Mutating a minibinder against bacterial ribosome-binding factor A

The target was bacterial ribosome-binding factor A.

Target sequence: MTSRRPHRIGEQIQKEISSLLTRGVKDPRIGFVTITGVDMTPDLHLAKVYYTVLGDETSRRDTEKGLKKAVPFLRHELGRRIRLRYTPDLMFVFDSTLDFGERIDNLLKQAAATRSEDDPEASPTD

Starting minibinder: MKKELLKLIAKYKKDREMLNILVALYLNKKYNLDFGEKGYQALNYLEKEYAKAIGKKDKEKAKDLKKVIKMLKEEFKKRKESQ

Modelled complex:
């Protein structure tokens, strides 16, 4: 079994960054962004935050610029929300097609493992 | 709703734009988040794709897109009512 601490912290960062981008950051350059995953270095000093953007290359470039501008704010807010000895640096990495499929497979595995617990009133929709 | 969403995610795993929206819907439900104002960009994309699917007579994709549009509009209703 691989170390669970970097993975658990990565999931927490994914949740917190997603929340902050929706409610805390108002930069119009940041388009429709989905945080697809967070990979932590083993020493927990760097969080690689993978994202995708809806739209064309211009939307992608504008979003990249907005995210880079937001890093100091996001890192500061993250430090208030997680309890680590020191707050990791944030690196936003555009999620390439090659890596995206792998992250989705992991998401589907995790969702299958917790589905009944997270949705006890599962709709019997046909 | 989560169960149907996961099926759509698996089905459209190779369609980056559709997958982006589907995963965002899933993660927003998982973390109890909303889309904010950027959600209208996703709606516009989906409605455009729906029109294309109708024009191509791709009934299966049009049906799937209609489901996703409905899911997204339901999220907008929740946001409006909580304001």
């Amino acid at each position: 079994m691989t170390s669970r601490r970097p993975h658990r912290i990565g999931e927490q960062i994914q949740k917190e960054i997603s929340s902050l981008l929706t409610r805390g950051v108002k930069d119009p350059r940041i388009g429709f962004v989905t945080i697809t995953g967070v990979d932590m270095t083993p020493d927990l000093h760097l969080a690689k935050v993978y994202y995708t953007v809806l739209g064309d290359e211009t939307s992608r470039r504008d979003t990249e610029k907005g995210l880079k501008k937001a890093v100091p704010f996001l890192r500061h807010e993250l430090g208030r929300r997680i309890r680590l000895r020191y707050t990791p640096d944030l690196m936003f990495v555009f999620d390439s097609t090659l890596d995206f499929g792998e992250r989705i497979d992991n998401l589907l595995k995790q969702a299958a493992a917790t589905r009944s617990e997270d949705d006890p009133e599962a709709s019997p929709t046909d | 709703m989560k169960k149907e969403l996961l099926k759509l995610i698996a089905k459209y795993k190779k369609d980056r734009e559709m997958l982006n929206i589907l995963v965002a819907l899933y993660l927003n439900k998982k973390y109890n988040l909303d889309f904010g104002e950027k959600g209208y960009q996703a709606l516009n994309y989906l409605e455009k794709e729906y029109a294309k699917a109708i024009g191509k007579k791709d009934k299966e994709k049009a049906k799937d897109l209609k489901k996703v549009i409905k899911m997204l509009k339901e999220e907008f209703k929740k946001r409006k009512e909580s304001q």

All structures and outcomes here are model predictions, and experiments might show different effects on binding.

The first round combined N20F, A24Y, Y31E and A42W, and was predicted to diminish binding greatly. The binder's Asn20 had hydrogen-bonded to target Thr34 and Thr52 and, along with Ala24 and Ala42, rested against target Phe32, while its Tyr31 lay on target Gln14 and Lys15. The variant could not be placed reliably. Crowding so many new rings around Phe32 may have kept the surfaces apart.

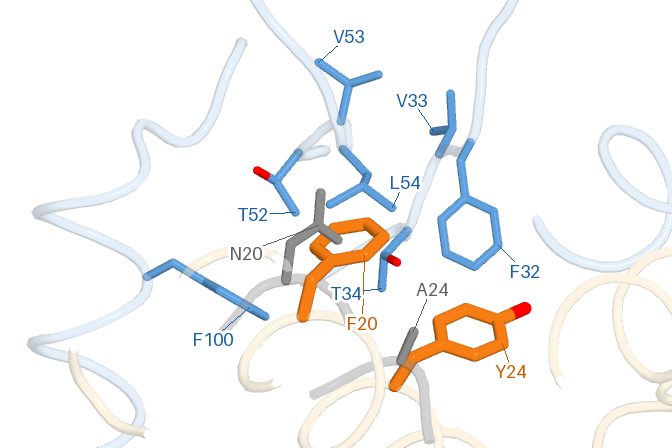
N20F and A24Y near target Phe32, Thr34 and Thr52, with old side chains in gray, new ones in orange and target residues in blue. Throughout, dashed lines are the polar contacts of just the one model drawn; the discussion ignores those that don't recur across predictions.

Next came L19M, K30H, Y31Q and G39W, a set far inferior by the score. Again the binding mode was uncertain. In the starting design, Leu19 fitted against target Phe100 and Ile104, Gly39 just grazed target Phe32, and Lys30 had no stable partner. A tryptophan might not fit in glycine's place, though the loss of the ring at 31 could also have mattered.

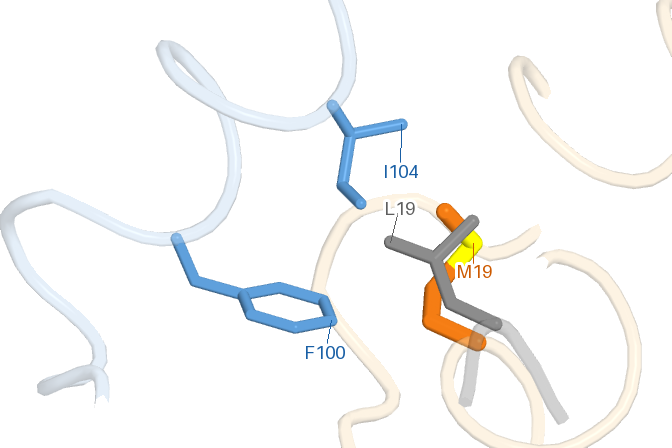
L19M beside target Phe100 and Ile104.

N20S with Y31W was predicted to boost binding. The binder's Ser20 kept the backbone hydrogen bond to target Thr34 and a bond to Thr52, giving up asparagine's other bond to Thr34 and its contact with Phe32. Trp31 lay on target Gln14 and Lys15 as tyrosine had, perhaps covering their aliphatic stretches better with its broader ring. Either mutation could have been responsible, and both entered the working design.

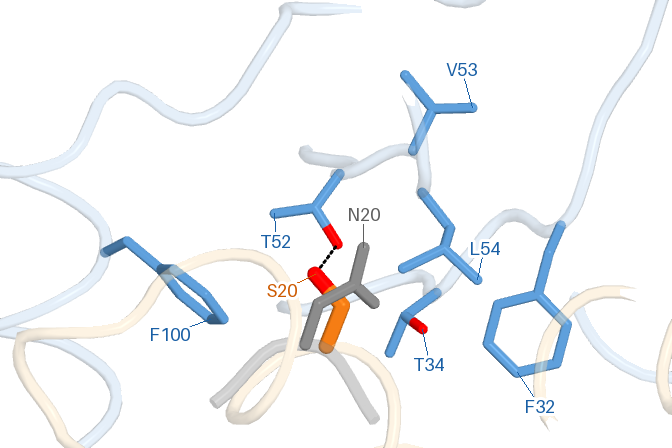
N20S among target Phe32, Thr34, Thr52 and Phe100.

Round four, K30V and A42D, was predicted to be very harmful. The binder's Lys30 had only brushed target Glu11, whereas its Ala42 sat against target Phe32. No dependable pose emerged, but a carboxylate pressed onto a phenyl ring, shedding water with no partner in return, is a plausible cause.

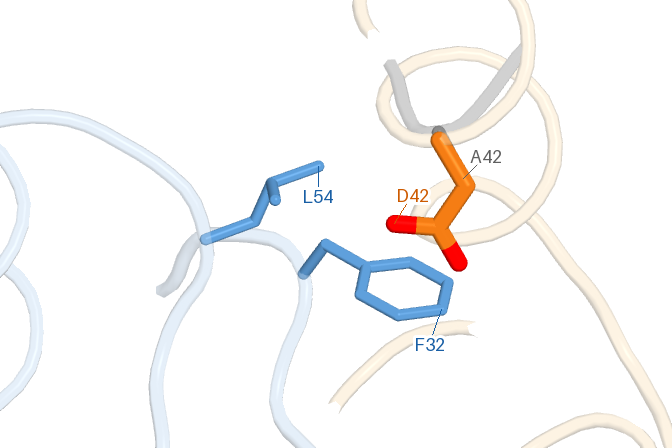
A42D near target Phe32 and Leu54, with the variant laid onto the earlier design's pose.

The combination of L19I, L33Y, G36K and Q41K proved much inferior by the score. In the binder, Ile19 kept leucine's partners, Tyr33 settled on target Ser18, and Lys36 found no lasting contact. Lys41 leaned on target Phe32 but lacked the hydrogen bond glutamine had made to its backbone. The binder's Lys38 also lost its bond to the backbone of target Ile30, suggesting poorer anchoring along that loop.

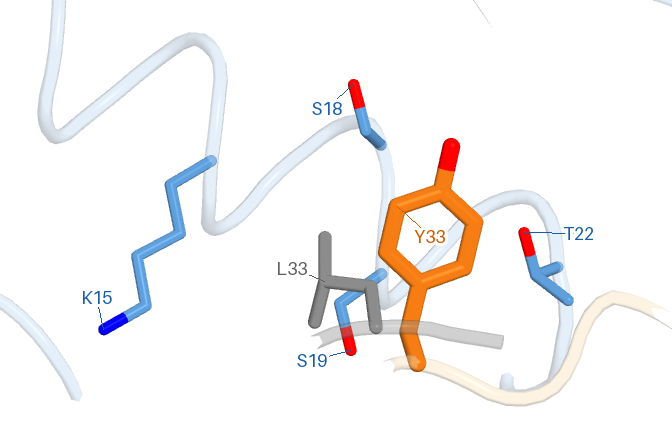
L33Y near target Lys15, Ser18, Ser19 and Thr22.

Round six tried L6R, K7I, F35Y and Y45L, and predicted binding diminished sharply, with no trustworthy pose. The binder's Leu6 had met target Leu108 and Ala111, its Phe35 target Phe32, and its Tyr45 target Leu54; Lys7 had no regular partner. Putting arginine on a hydrophobic patch and shortening the side chain at 45 could both have hurt.

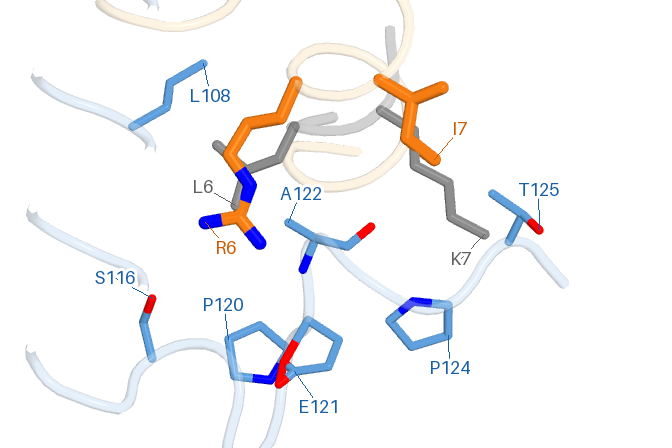
L6R and K7I with target Leu108 and residues from Ser116 to Thr125.

Together, K13Y, E17Q, S20I and F35Y were predicted to be harmful. The binder's Gln17 still bonded to the backbone of target Gly55, and Tyr35 still met target Phe32. Ile20 touched more of the target, including Val53, Leu54 and Phe100, but could not hydrogen-bond to Thr52. Tyr13 forfeited lysine's salt bridge to target Asp105. The added packing apparently did not repay the lost polar interactions.

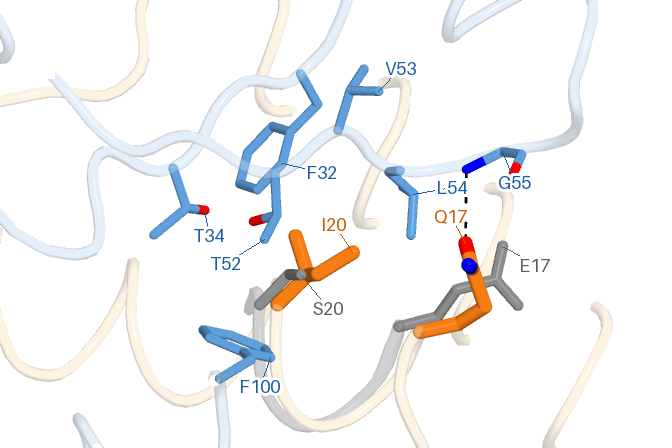
S20I and E17Q near target Thr34, Thr52, Leu54 and Gly55.

In round eight, I9M, M18Y, A51S and R79Y gave a design superior by the score. Only binder position 9 touched the target: isoleucine had rested on Leu108, while the longer methionine lightly reached Ile104, Leu107 and Leu108. The binder's Ser20 exchanged its bond to target Thr52 for contact with Phe100, and its Lys13 drew against target Asp105. These shifts do not clearly explain the gain. All four mutations were carried forward.

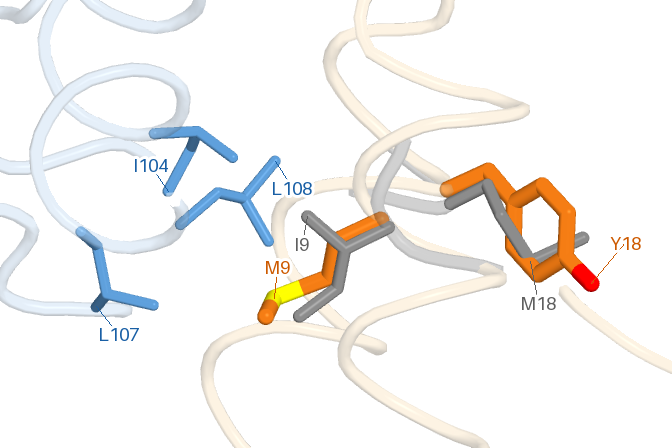
I9M and M18Y, with target Ile104, Leu107 and Leu108.

L19F and A42M followed, and were predicted to diminish binding markedly. Both larger side chains kept their partners, target Phe100 and Ile104 for position 19 and Phe32 for position 42. However, the binder's Arg16 lost its contact with target Phe94 and its bond to the Val53 backbone, as though the extra volume had nudged the helix out of its seat.

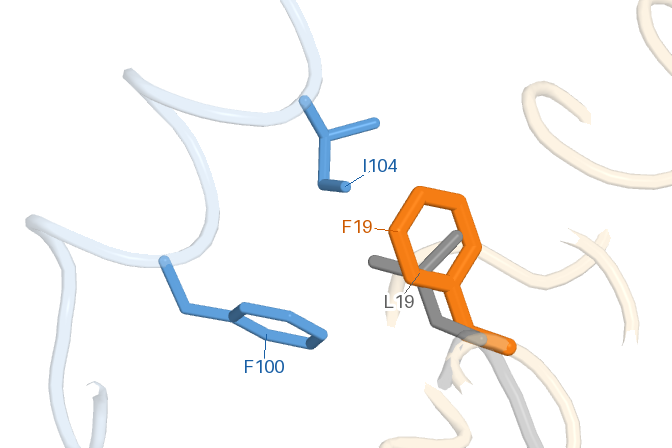
L19F beside target Phe100 and Ile104.

Round ten paired K3F with Y26I and was inferior by the score. The binder's Lys3 had lain against the like-charged target Arg115, and its Tyr26 against target Leu107. Neither replacement held a contact. Since removing a repulsion ought to help, losing tyrosine's reach to Leu107 seems the likelier cause.

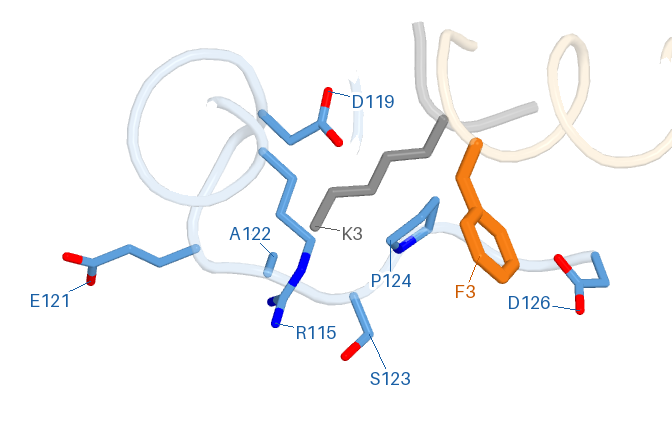
K3F with target Arg115 and residues from Asp119 to Asp126.

A large penalty to predicted binding came with I21M and D34Y. The binder's Met21 stayed on target Leu54, but Tyr34 abandoned aspartate's salt bridge to target Arg23, instead meeting Phe32 and bonding to the Val33 backbone. The binder moved on the target, and the salt bridge from its Lys13 to Asp105 broke too. These charge pairs may have helped fix its position.

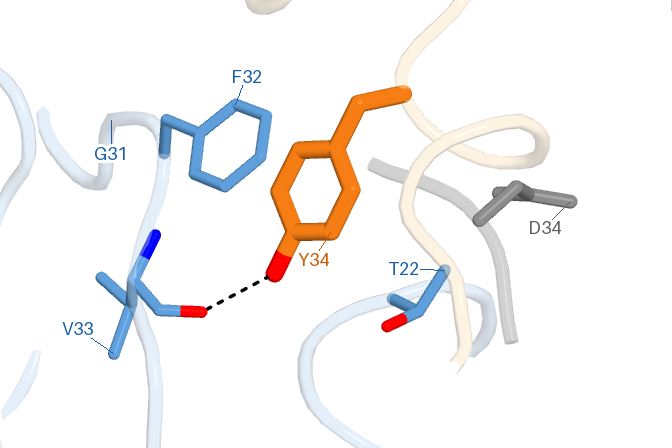
D34Y near target Thr22, Gly31, Phe32 and Val33, with the old binder laid onto the new pose.

The twelfth round introduced S20H, L33H, K38I and S82W, which were predicted to be strongly harmful. The binder's His20 hydrogen-bonded to target Thr34 and the backbones of Phe32 and Leu54, and His33 reached target Lys15 as well as Ser19. Yet Ile38 could not make lysine's bond to the target Ile30 backbone, Trp82 found no partner, and the binder's Leu6 left target Leu108. The new bonds around position 20 may have come at the expense of fit elsewhere.

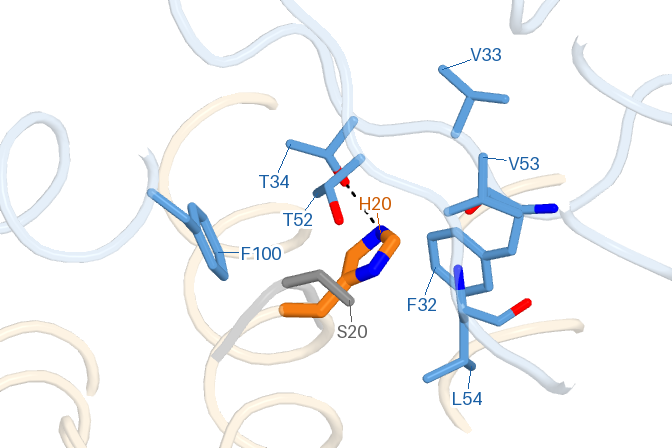
S20H among target Phe32, Thr34, Thr52, Val53 and Leu54.

With L19Y and W31Y, predicted binding diminished. Both binder positions retained their partners, but Arg16 again let go of target Phe94 and the Val53 backbone. The same had happened in the variant carrying L19F, which hints that a ring at 19 disturbs its neighbor. Undoing Y31W may also have contributed.

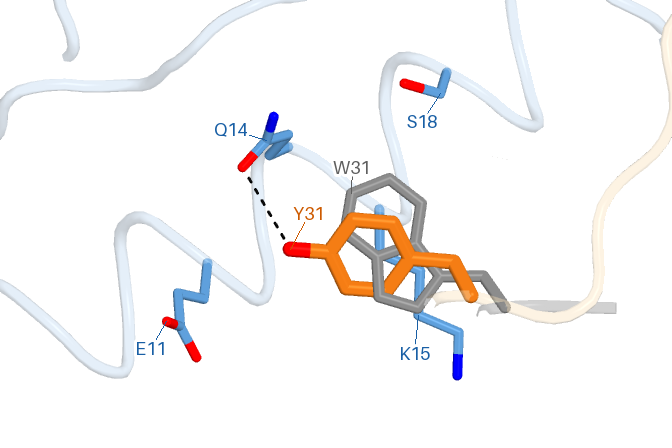
W31Y near target Glu11, Gln14, Lys15 and Ser18.

M1Y plus A42F came out far inferior by the score. Binder position 1 stayed clear of the target, while Phe42 reached target Leu54 as well as Phe32. Meanwhile the binder's Ala24 lost Phe32, and its Arg16 and Glu17 lost their backbone bonds to target Val53 and Gly55. The ring probably acted as a wedge where alanine had allowed close approach.

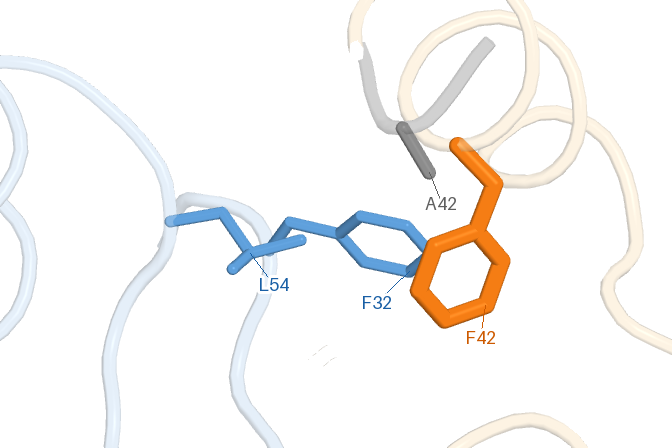
A42F beside target Phe32 and Leu54.

Round fifteen brought A10L, K13R, I21A and A24V, and was predicted to be severely harmful. In the working design, Ala10 skimmed target Leu108, Lys13 paired with target Asp105, and Ile21 and Ala24 lay on target Leu54 and Phe32 respectively. The variant's placement was too uncertain to interpret. Arginine preserves the charge, so suspicion falls more on the enlarged alanines and the truncated isoleucine.

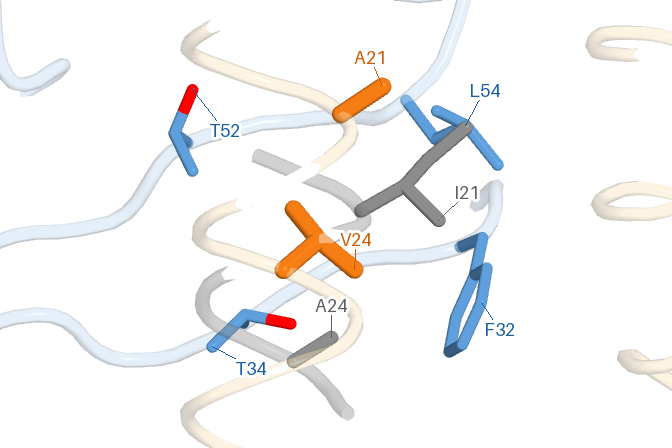
A24V and I21A near target Phe32, Thr34, Thr52 and Leu54.

L6F and K14N were predicted to be harmless, leaving the score about level. The binder's Phe6 covered target Leu108 and Ala111 as leucine had, and Asn14, like lysine, only grazed target Thr97. This patch seemed able to accept a larger hydrophobe without rewarding it. Neither mutation was kept.

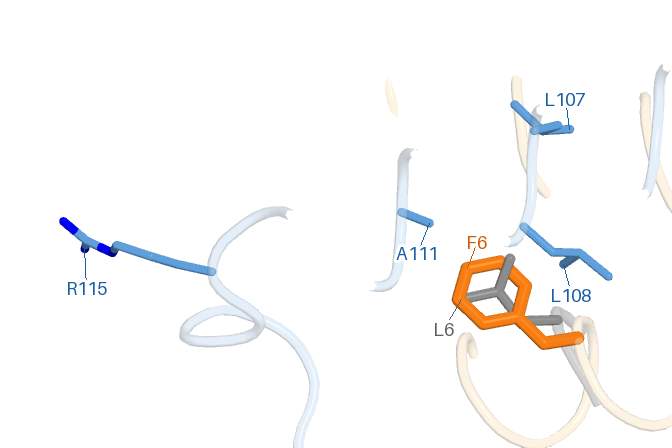
L6F near target Leu107, Leu108, Ala111 and Arg115.

Round seventeen made L22I and F76I, which were predicted to be helpful. Neither position had a steady target contact before or after. Elsewhere, the binder's Met9 gained contact with target Ile104, its Lys13 with Gly101 and its Ile21 with Phe32. An adjustment within the binder's helices may have improved the seating, though that is only an inference. Both mutations joined the working design.

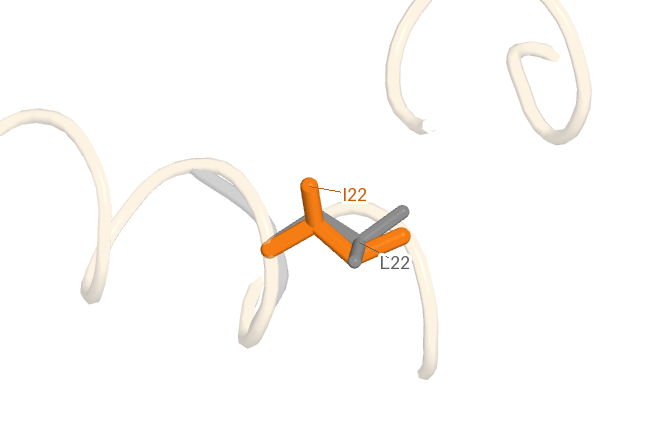
L22I, with no target residue close enough to be drawn.

K3H, L6F, A10Q and Y45F were then predicted to diminish binding substantially, and gave no credible pose. Binder position 3 had no stable contact by then, and L6F had been tolerated earlier. That points tentatively to glutamine crowding target Leu108 at position 10, or to removal of the hydroxyl from the binder's Tyr45 beside target Leu54.

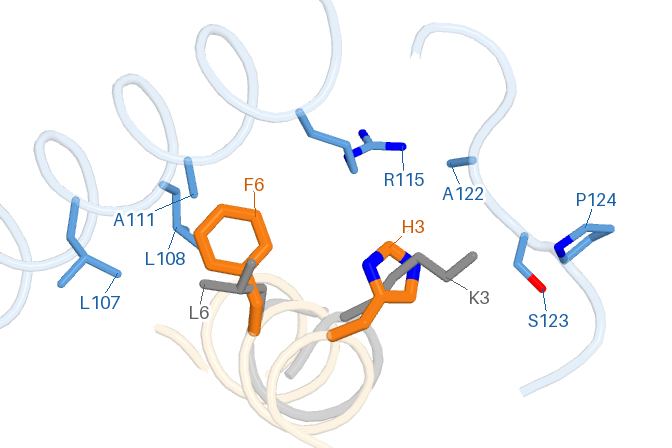
L6F and K3H near target Leu107, Leu108, Ala111 and Arg115, with the variant laid onto the earlier design's pose.

The best design overall was that of round seventeen, carrying I9M, M18Y, N20S, L22I, Y31W, A51S, F76I and R79Y. It was far superior to the start by the score, and its interface was predicted with confidence.

Final sequence: MKKELLKLMAKYKKDREYLSIIVALYLNKKWNLDFGEKGYQALNYLEKEYSKAIGKKDKEKAKDLKKVIKMLKEEIKKYKESQ

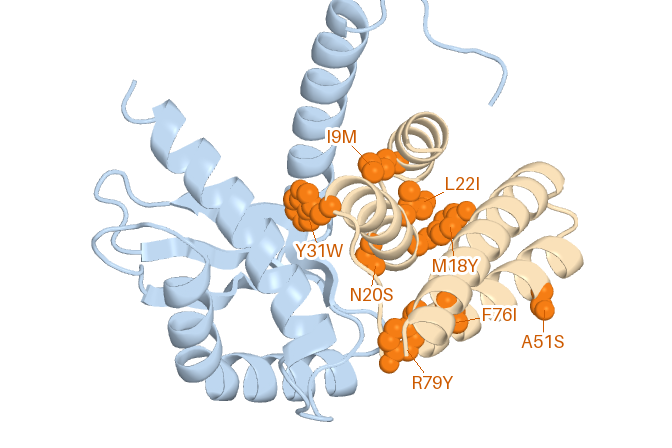
The whole final complex, with the target pale blue, the binder pale orange and side chains that differ from the start as orange spheres.

The predictions favor a binder that covers two hydrophobic regions closely. The target helix bearing Phe100, Ile104, Leu107, Leu108 and Ala111 was served by the binder's Leu6, Met9, Leu19, Val23 and Tyr26. Target Phe32 and Leu54 were enclosed by its Ile21, Phe35 and Tyr45, with small alanines at 24 and 42. Between these regions, a compact serine was favored at binder position 20, and to one side a tryptophan at 31 lay over target Gln14 and Lys15. The favored polar anchors were the binder's Lys13 and Asp34, paired with target Asp105 and Arg23, and its Arg16, Glu17, Lys38 and Gln41, bonded to the target backbone.

The predictions argue against bulk at binder positions 20, 24 and 42, rings at 19, charge against the hydrophobic patches, and trading salt bridges for packing. Because mutations always came in groups, these preferences are inferred from patterns across rounds. Extra contacts at one residue often accompanied a poorer prediction, while changes away from the interface featured in improved designs, so the models appear to favor good seating of the whole binder over any single large side chain.